# Mutating a nanobody against a YchJ-like protein

The target is a bacterial protein containing a YchJ-like middle NTF2-like domain, and the sequence here may cover just one domain. The binding site spans strands and loops, mixing aromatic and aliphatic side chains with many acidic ones.

Target sequence: MRTASTAERLMRSRFSAFAVHDAAYLLRSWHPSTRPEEIDFDPRLRWTRLEILGTTDGTPFHTEGTVEFRAHYTVRGEEGSQHENSRFARVDGAWVYVDAME

Starting nanobody: QVQLVESGGGLVQAGGSLRLSCAASRRTISNYDMAWFRQAPGKEREFVAKINFRGDSTTYGDSVKGRFTISRDKGKNTVYLQMDSLKPEDTAVYYCAAGPYGLRDNREHLFGYWGQGTQVTVSS

Here is the predicted structure of the unmutated complex.
């Protein structure tokens, strides 16, 4: 967790955490100002695939970065996807997710 | 599993107002994006409004934009729909729904928890 070297690596680990319903990991890797109080996973929603479309900054030498991605899911067998450009930042040296850019 | 119960429906004359409530139990509404849908007789269920899990972003269907306001009260674990300038076309059963936060997709299939609905009838 605190060893993620880039924003992109953090994004990939968080996608895996959503897929396996690891609420503790997701909450630890979420910026305090935007973090939900708890996470309730809908058992009918399945995250299936993550495509990284691009990044800005977010290297081991940066303190902020963005990751643009398309995350694929199914709900009751129907496919969907969410396209998002997400902001990441360091808090106490560790990369965390902040929010989606407009 | 969150449980949702709508109330506040009824009969109102065109131009009037109603406020619907959706009381949630067993889980806090801060776990979900919360929405209202409606279904008129013989029609498909239609998206009306959504408020995100933090309460700081709202989305409205085109037919209600400017007339309806979704809001929430975390302390009462309740979501509201204020309906102003009601028209006969707003006559429908109104449903409260809860879904996963962070998705911009407003299709009803993404909302996993539903109330039983409350009837709103707008007379001309």
């Amino acid at each position: 967790m605190r060893t993620a070297s880039t924003a992109e690596r953090l994004m990939r680990s968080r996608f895996s955490a959503f897929a396996v319903h690891d609420a503790a990991y997701l909450l630890r890797s979420w910026h305090p100002s935007t973090r939900p109080e708890e996470i309730d996973f809908d058992p009918r929603l399945r995250w299936t695939r993550l495509e990284i479309l691009g990044t800005t900054d977010g290297t081991p030498f940066h303190t902020e970065g963005t990751v643009e991605f398309r995350a694929h899911y199914t709900v009751r067998g129907e496919e969907g996807s969410q396209h998002e450009n997400s902001r990441f930042a360091r808090v106490d040296g560790a990369w965390v997710y902040v929010d989606a850019m407009e | 599993q969150v449980q949702l119960v709508e109330s506040g429906g009824g009969l109102v004359q065109a131009g009037g107002s109603l406020r619907l409530s959706c009381a949630a139990s067993r889980r806090t509404i801060s776990n979900y994006d919360m929405a209202w849908f409606r279904q008129a007789p013989g029609k498909e269920r239609e998206f009306v409004a959504k408020i995100n899990f933090r309460g700081d972003s709202t989305t409205y269907g085109d037919s209600v934009k400017g007339r309806f306001t979704i809001s929430r009260d975390k302390g009462k674990n309740t979501v509201y729909l204020q309906m102003d300038s009601l028209k006969p076309e707003d006559t429908a059963v109104y449903y409260c729904a809860a879904g996963p936060y962070g998705l911009r997709d407003n299709r009803e299939h993404l909302f996993g928890y539903w109330g039983q609905g409350t009837q709103v009838t707008v007379s001309s």

All structures and binding effects here are computed predictions, presumably reasonable estimates but never measured. Numbering is sequential along each chain.

Initially, the nanobody's first binding loop, CDR1, meets target Glu38 and Asp40, while its third, CDR3, hydrogen-bonds to target Tyr73 and Gln82. Every mutation is in the nanobody, and each variant is built from and compared with the working design, the best one so far.

## Arg107Ser

Arg107Ser leaves computed binding about level, and the working design stays unchanged. This CDR3 arginine only grazes target Tyr73 and Glu78 to Gly80, so it probably contributes little here. Serine finds no lasting partner, and nanobody Leu110 loses contact with target Val75.

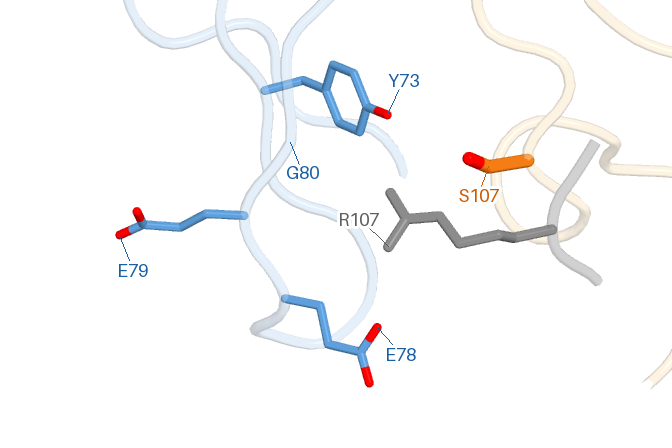
Arg107Ser, with the old side chain gray, the new one orange, and target Tyr73, Glu78, Glu79 and Gly80 blue. Only one of the repeated predictions is pictured each time, with dashes for its possible hydrogen bonds; only those that persist from model to model count as bonds in the text.

## Asp105Asn

Asp105Asn underperforms in silico. The CDR3 aspartate hydrogen-bonds to target Tyr73, and neutral asparagine may accept that bond less well. The variant cannot be placed reliably, so its contacts are unknown.

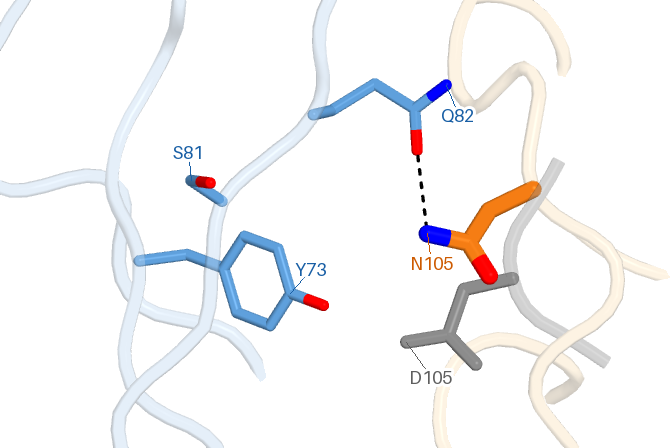
Asp105Asn beside target Tyr73, Ser81 and Gln82.

## Tyr32Asn and Tyr101Trp

Together, Tyr32Asn and Tyr101Trp rank lower. In CDR1, Tyr32 touches and hydrogen-bonds to target Asp40, while CDR3's Tyr101 rests against target Trp30 and Pro36. Asparagine could be too short or tryptophan too bulky, but the variant's position is uncertain and neither mutation is isolated.

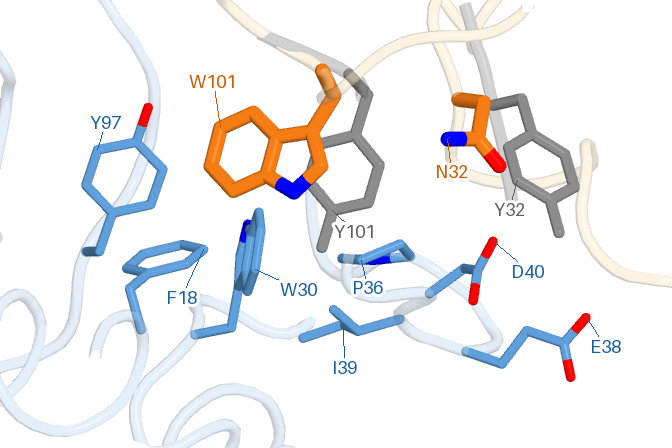
Tyr32Asn and Tyr101Trp, with target residues including Trp30, Pro36 and Asp40.

## Tyr101His

Tyr101His alone scores below the working design. No dependable binding arrangement emerges, but the smaller, more polar ring plausibly covers target Trp30 and Pro36 less well.

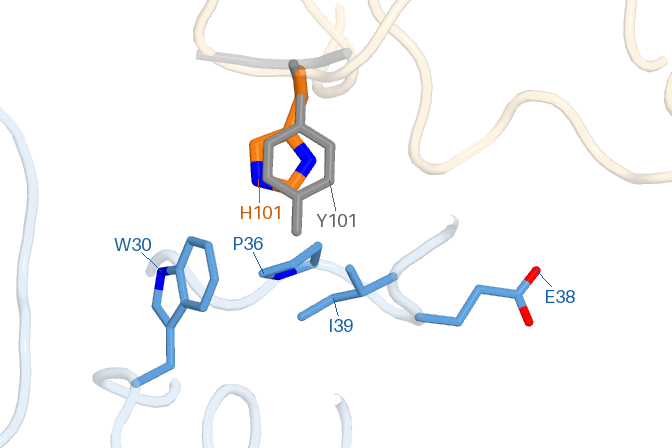
Tyr101His overlaid on the earlier design's pose, near target Trp30, Pro36, Glu38 and Ile39.

## Gly112Leu

With Gly112Leu, the modelled interface improves, and the mutation is kept. The CDR3 glycine only brushes target Arg44, whereas leucine lies against target Asp42, probably filling unused space. Nanobody Arg104 also gains contact with target Glu102.

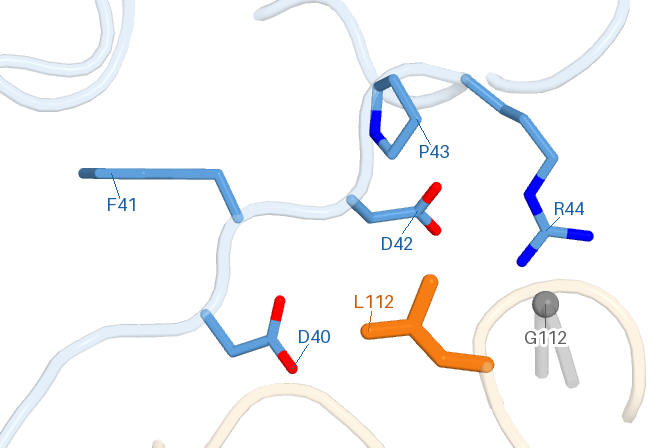
Gly112Leu beside the target stretch from Asp40 to Arg44.

## Leu112Val

Computed binding goes down with Leu112Val, so leucine stays. Valine still meets target Asp42, but nanobody Arg54 loses its salt bridge to target Asp99, and nanobody Tyr101 leaves target Pro36 and Ile39. The shorter side chain, branched close to the backbone, may seat the loop differently.

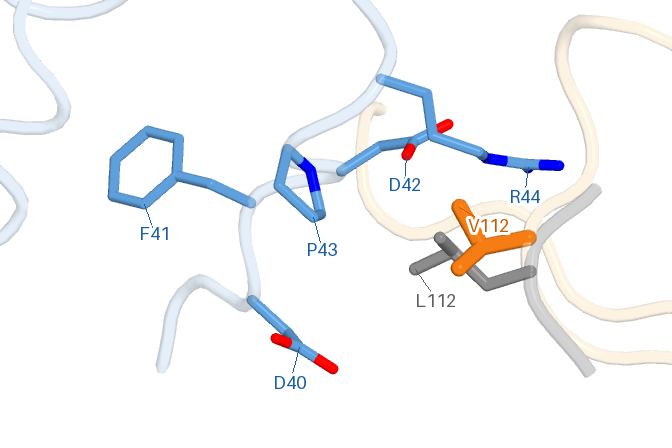
Leu112Val with target Asp40 through Arg44.

## Leu103Gln

Leu103Gln ranks lower. The CDR3 leucine sits against target Trp47 and Gln82, while glutamine only skims these and target Leu45. A polar amide seems a poorer match for this largely nonpolar patch, even though nanobody Tyr101 gains contact with target Phe18.

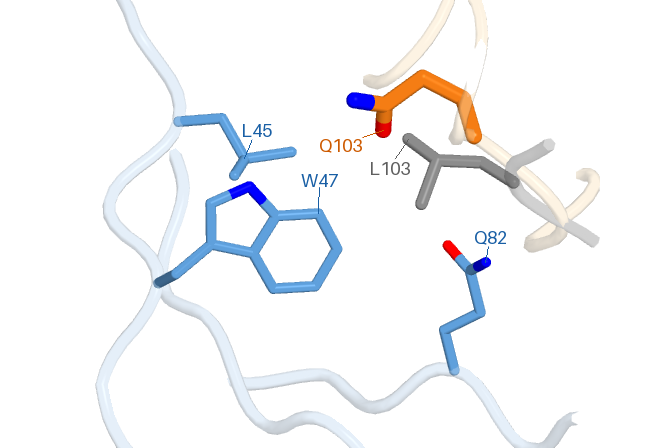
Leu103Gln near target Leu45, Trp47 and Gln82.

## His109Leu

His109Leu outperforms the working design by a wide margin in silico and is carried forward. This CDR3 position keeps its backbone hydrogen bond to target Arg44 and its contact with target Val75, while trading target Arg76 for Glu78. Leucine may better suit valine and the nonpolar stem of glutamate.

The benefit could also arise farther along the loop. Nanobody Pro100 now meets target Asp40 and Asp42, and nanobody Tyr101 exchanges target Trp30 and Pro36 for Phe18.

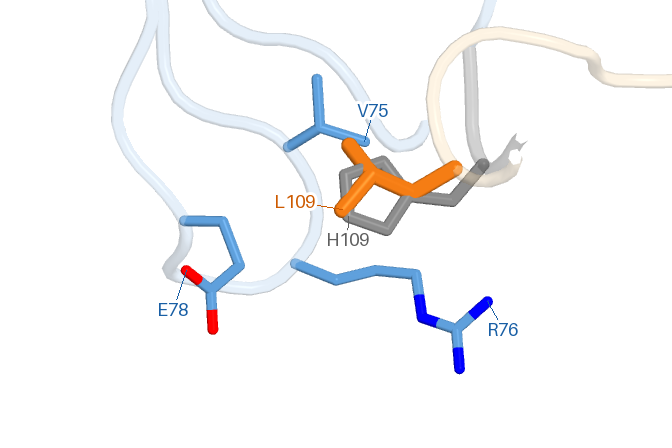
His109Leu beside target Val75, Arg76 and Glu78.

## Arg107Lys and Leu109His

Combining Arg107Lys with Leu109His sends computed binding sharply down. Lysine loses arginine's hydrogen bond to the backbone of target Glu79, and histidine keeps target Arg44 and Val75 but gives up Glu78. Reversing the previous gain probably explains much of the drop, leaving lysine's share unknown.

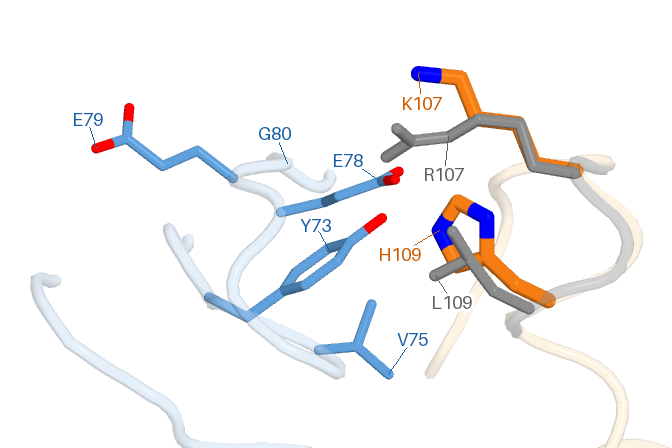
Arg107Lys and Leu109His with target Tyr73, Val75 and Glu78 to Gly80.

## Arg104Lys and Tyr113Phe

The CDR3 pair Arg104Lys and Tyr113Phe scores far below the working design. Lysine preserves the backbone hydrogen bond to target Gln82 and adds a bond to the backbone of target His83. Phenylalanine, lacking a hydroxyl, loses tyrosine's bond to target Asp40, and nanobody Pro100 parts from target Asp40 and Asp42. The missing hydroxyl is a plausible cause, though it is not tested alone.

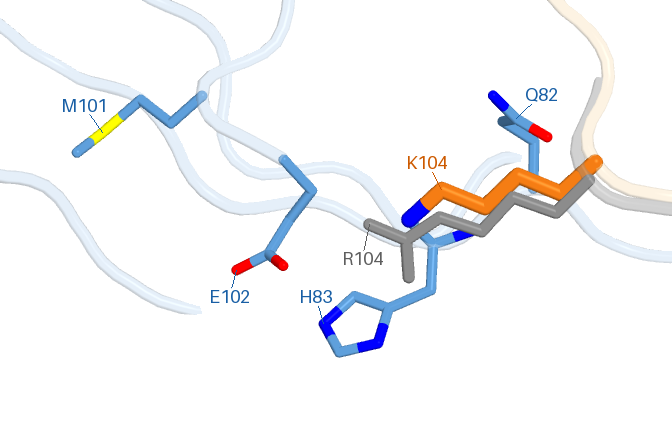
Arg104Lys near target Gln82, His83, Met101 and Glu102.

## Thr28Ser and Gly99Arg

Thr28Ser with Gly99Arg ranks higher, and both join the working design. Their own contacts do not explain why: CDR1 position 28 hardly reaches target Glu37, and CDR3 position 99 has no persistent target partner, before or after.

Elsewhere, nanobody Phe53 and Pro100 gain contacts with target Trp30 and Phe41, respectively. Losses include the salt bridge from nanobody Arg27 to target Asp40.

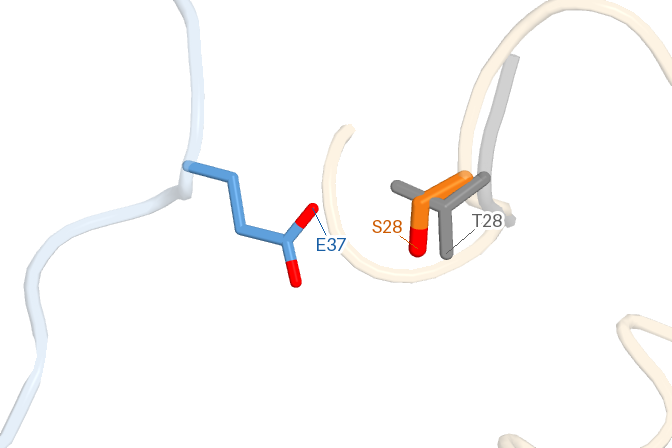
Thr28Ser beside target Glu37.

## Tyr113Glu

The modelled interface deteriorates greatly with Tyr113Glu. The hydrogen bond to target Asp40 disappears, and although glutamate forms a salt bridge with target Arg44, it also lies near the negative target Asp42. The nanobody shifts on the target, possibly reflecting both repulsion and the loss of tyrosine.

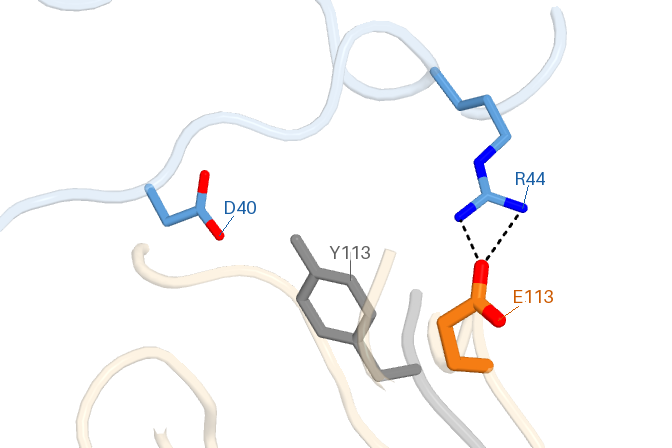
Tyr113Glu with target Asp40 and Arg44.

## Asn31Trp and Pro100Ala

Asn31Trp plus Pro100Ala underperforms heavily in silico. In CDR1, tryptophan replaces hydrogen bonds to the backbone of target Glu37 and Glu38 with contacts along target Thr34 to Pro36. In CDR3, proline spans target Asp40 to Asp42, whereas alanine reaches only Asp40. Either loss could loosen the predicted hold on this loop.

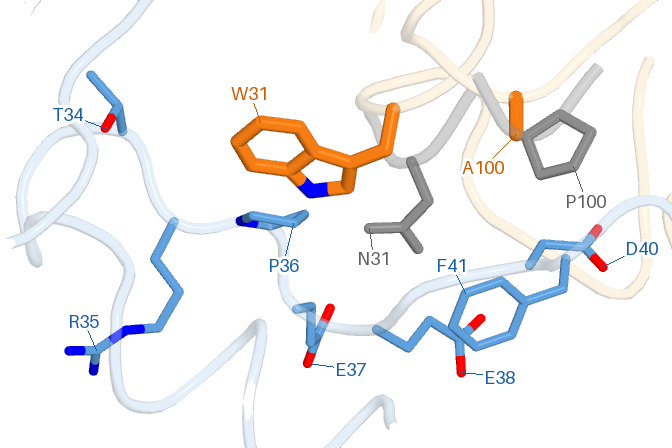
Asn31Trp and Pro100Ala alongside target Thr34 to Glu38, Asp40 and Phe41.

## Phe53Thr and Tyr101Thr

Computed binding falls steeply with Phe53Thr and Tyr101Thr. Position 53, in CDR2, loses target Trp30. Nanobody Tyr101 by now nestles among target Phe18, Phe41, Asp42, Leu45 and Trp47 and hydrogen-bonds to the Asp42 backbone, while its replacement merely grazes target Trp30. Threonine is probably too small to replace these rings, although the two effects cannot be separated.

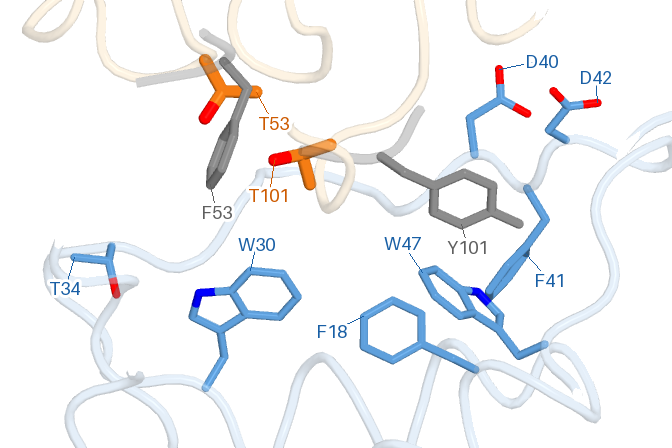
Phe53Thr and Tyr101Thr, with target residues including Phe18, Trp30, Phe41 and Trp47.

## Ser28Lys and Tyr101Asp

The variant carrying Ser28Lys and Tyr101Asp ranks far lower. Its placement is too uncertain to assign contacts. Nanobody Ser28 is peripheral, so putting a negative charge into the nonpolar pocket that holds Tyr101 seems the likelier problem, but lysine may contribute.

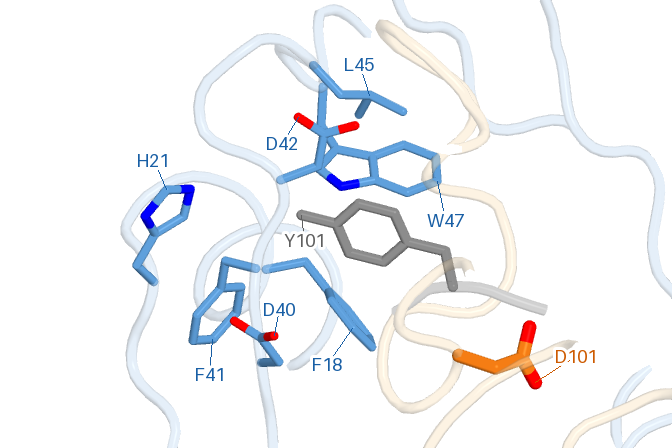
Tyr101Asp superimposed on the earlier design's pose, near target Phe18, Phe41, Asp42, Leu45 and Trp47.

## Ser57Lys and Pro100Tyr

Ser57Lys and Pro100Tyr together score far below the working design. In CDR2, lysine bonds to the backbone of target Ala100, where serine has no regular partner. Tyrosine keeps proline's contacts with target Asp40 to Asp42, but nanobody Asn31 and Tyr32 lose their bonds to target Glu38 and Asp40, respectively. Replacing a compact, rigid proline may disturb the neighbouring CDR1, though neither mutation is tested separately.

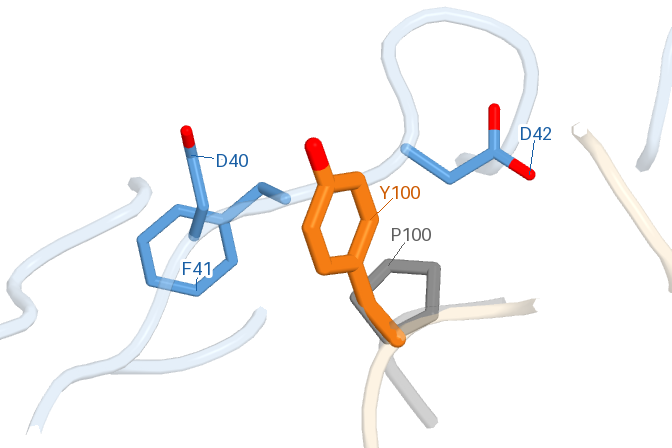
Pro100Tyr beside target Asp40, Phe41 and Asp42.

## Leu103His and Arg107Asn

With Leu103His and Arg107Asn, the modelled interface deteriorates severely. Leucine's contacts with target Tyr73 and Gln82 give way to a histidine that touches target Leu45 and Trp47 and hydrogen-bonds to Gln82. Asparagine loses arginine's salt bridge to target Glu78 and its bond to the Glu79 backbone. Added polarity at 103, lost charge at 107, or both could be responsible.

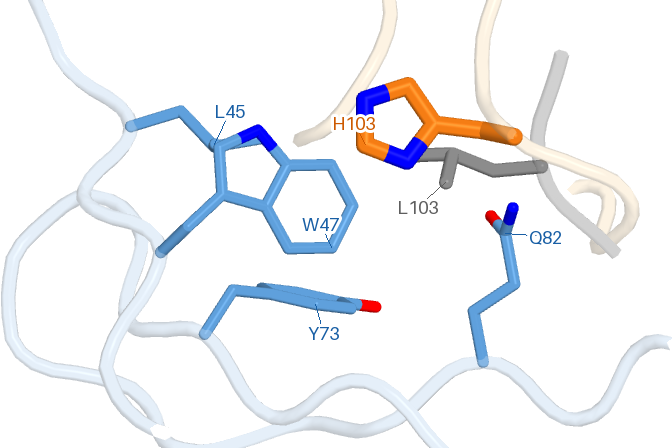
Leu103His among target Leu45, Trp47, Tyr73 and Gln82.

## The final design

The best design overall carries Thr28Ser, Gly99Arg, His109Leu and Gly112Leu. It ranks far above the starting nanobody, and its interface is predicted with confidence.

Final sequence: QVQLVESGGGLVQAGGSLRLSCAASRRSISNYDMAWFRQAPGKEREFVAKINFRGDSTTYGDSVKGRFTISRDKGKNTVYLQMDSLKPEDTAVYYCAARPYGLRDNRELLFLYWGQGTQVTVSS

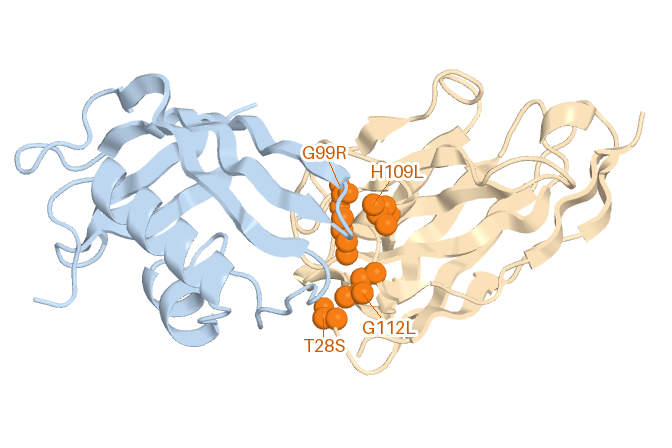
The final complex, with the target pale blue, the nanobody pale orange and side chains that differ from the start as orange spheres.

## What this target wants from a binder

The predictions favor an interface led by CDR3, with Tyr101 in the pocket lined by target Phe18, Phe41, Leu45 and Trp47. Every variant replacing that tyrosine ranks lower. They also favor leucine at nanobody positions 103, 109 and 112, against target Tyr73, Val75 and Asp42, respectively.

Polar contacts surround this core. Nanobody Asp105 bonds to target Tyr73, the backbone of nanobody Gly102 and Arg104 to target Gln82, and nanobody Tyr32 and Tyr113 to target Asp40. Keeping the nanobody's Asn31, Tyr32, Phe53, Pro100, Arg104 and Arg107 looks prudent, but that evidence comes from paired mutations, and Arg107 is replaceable in the starting design. Ser28 and Arg99 are supported only as a pair.

The predictions argue against small or more polar replacements at nanobody position 101, polar side chains at 103 and 109, shorter ones at 112, a neutral amide at 105, and a negative charge at 113 beside the target's acidic loop.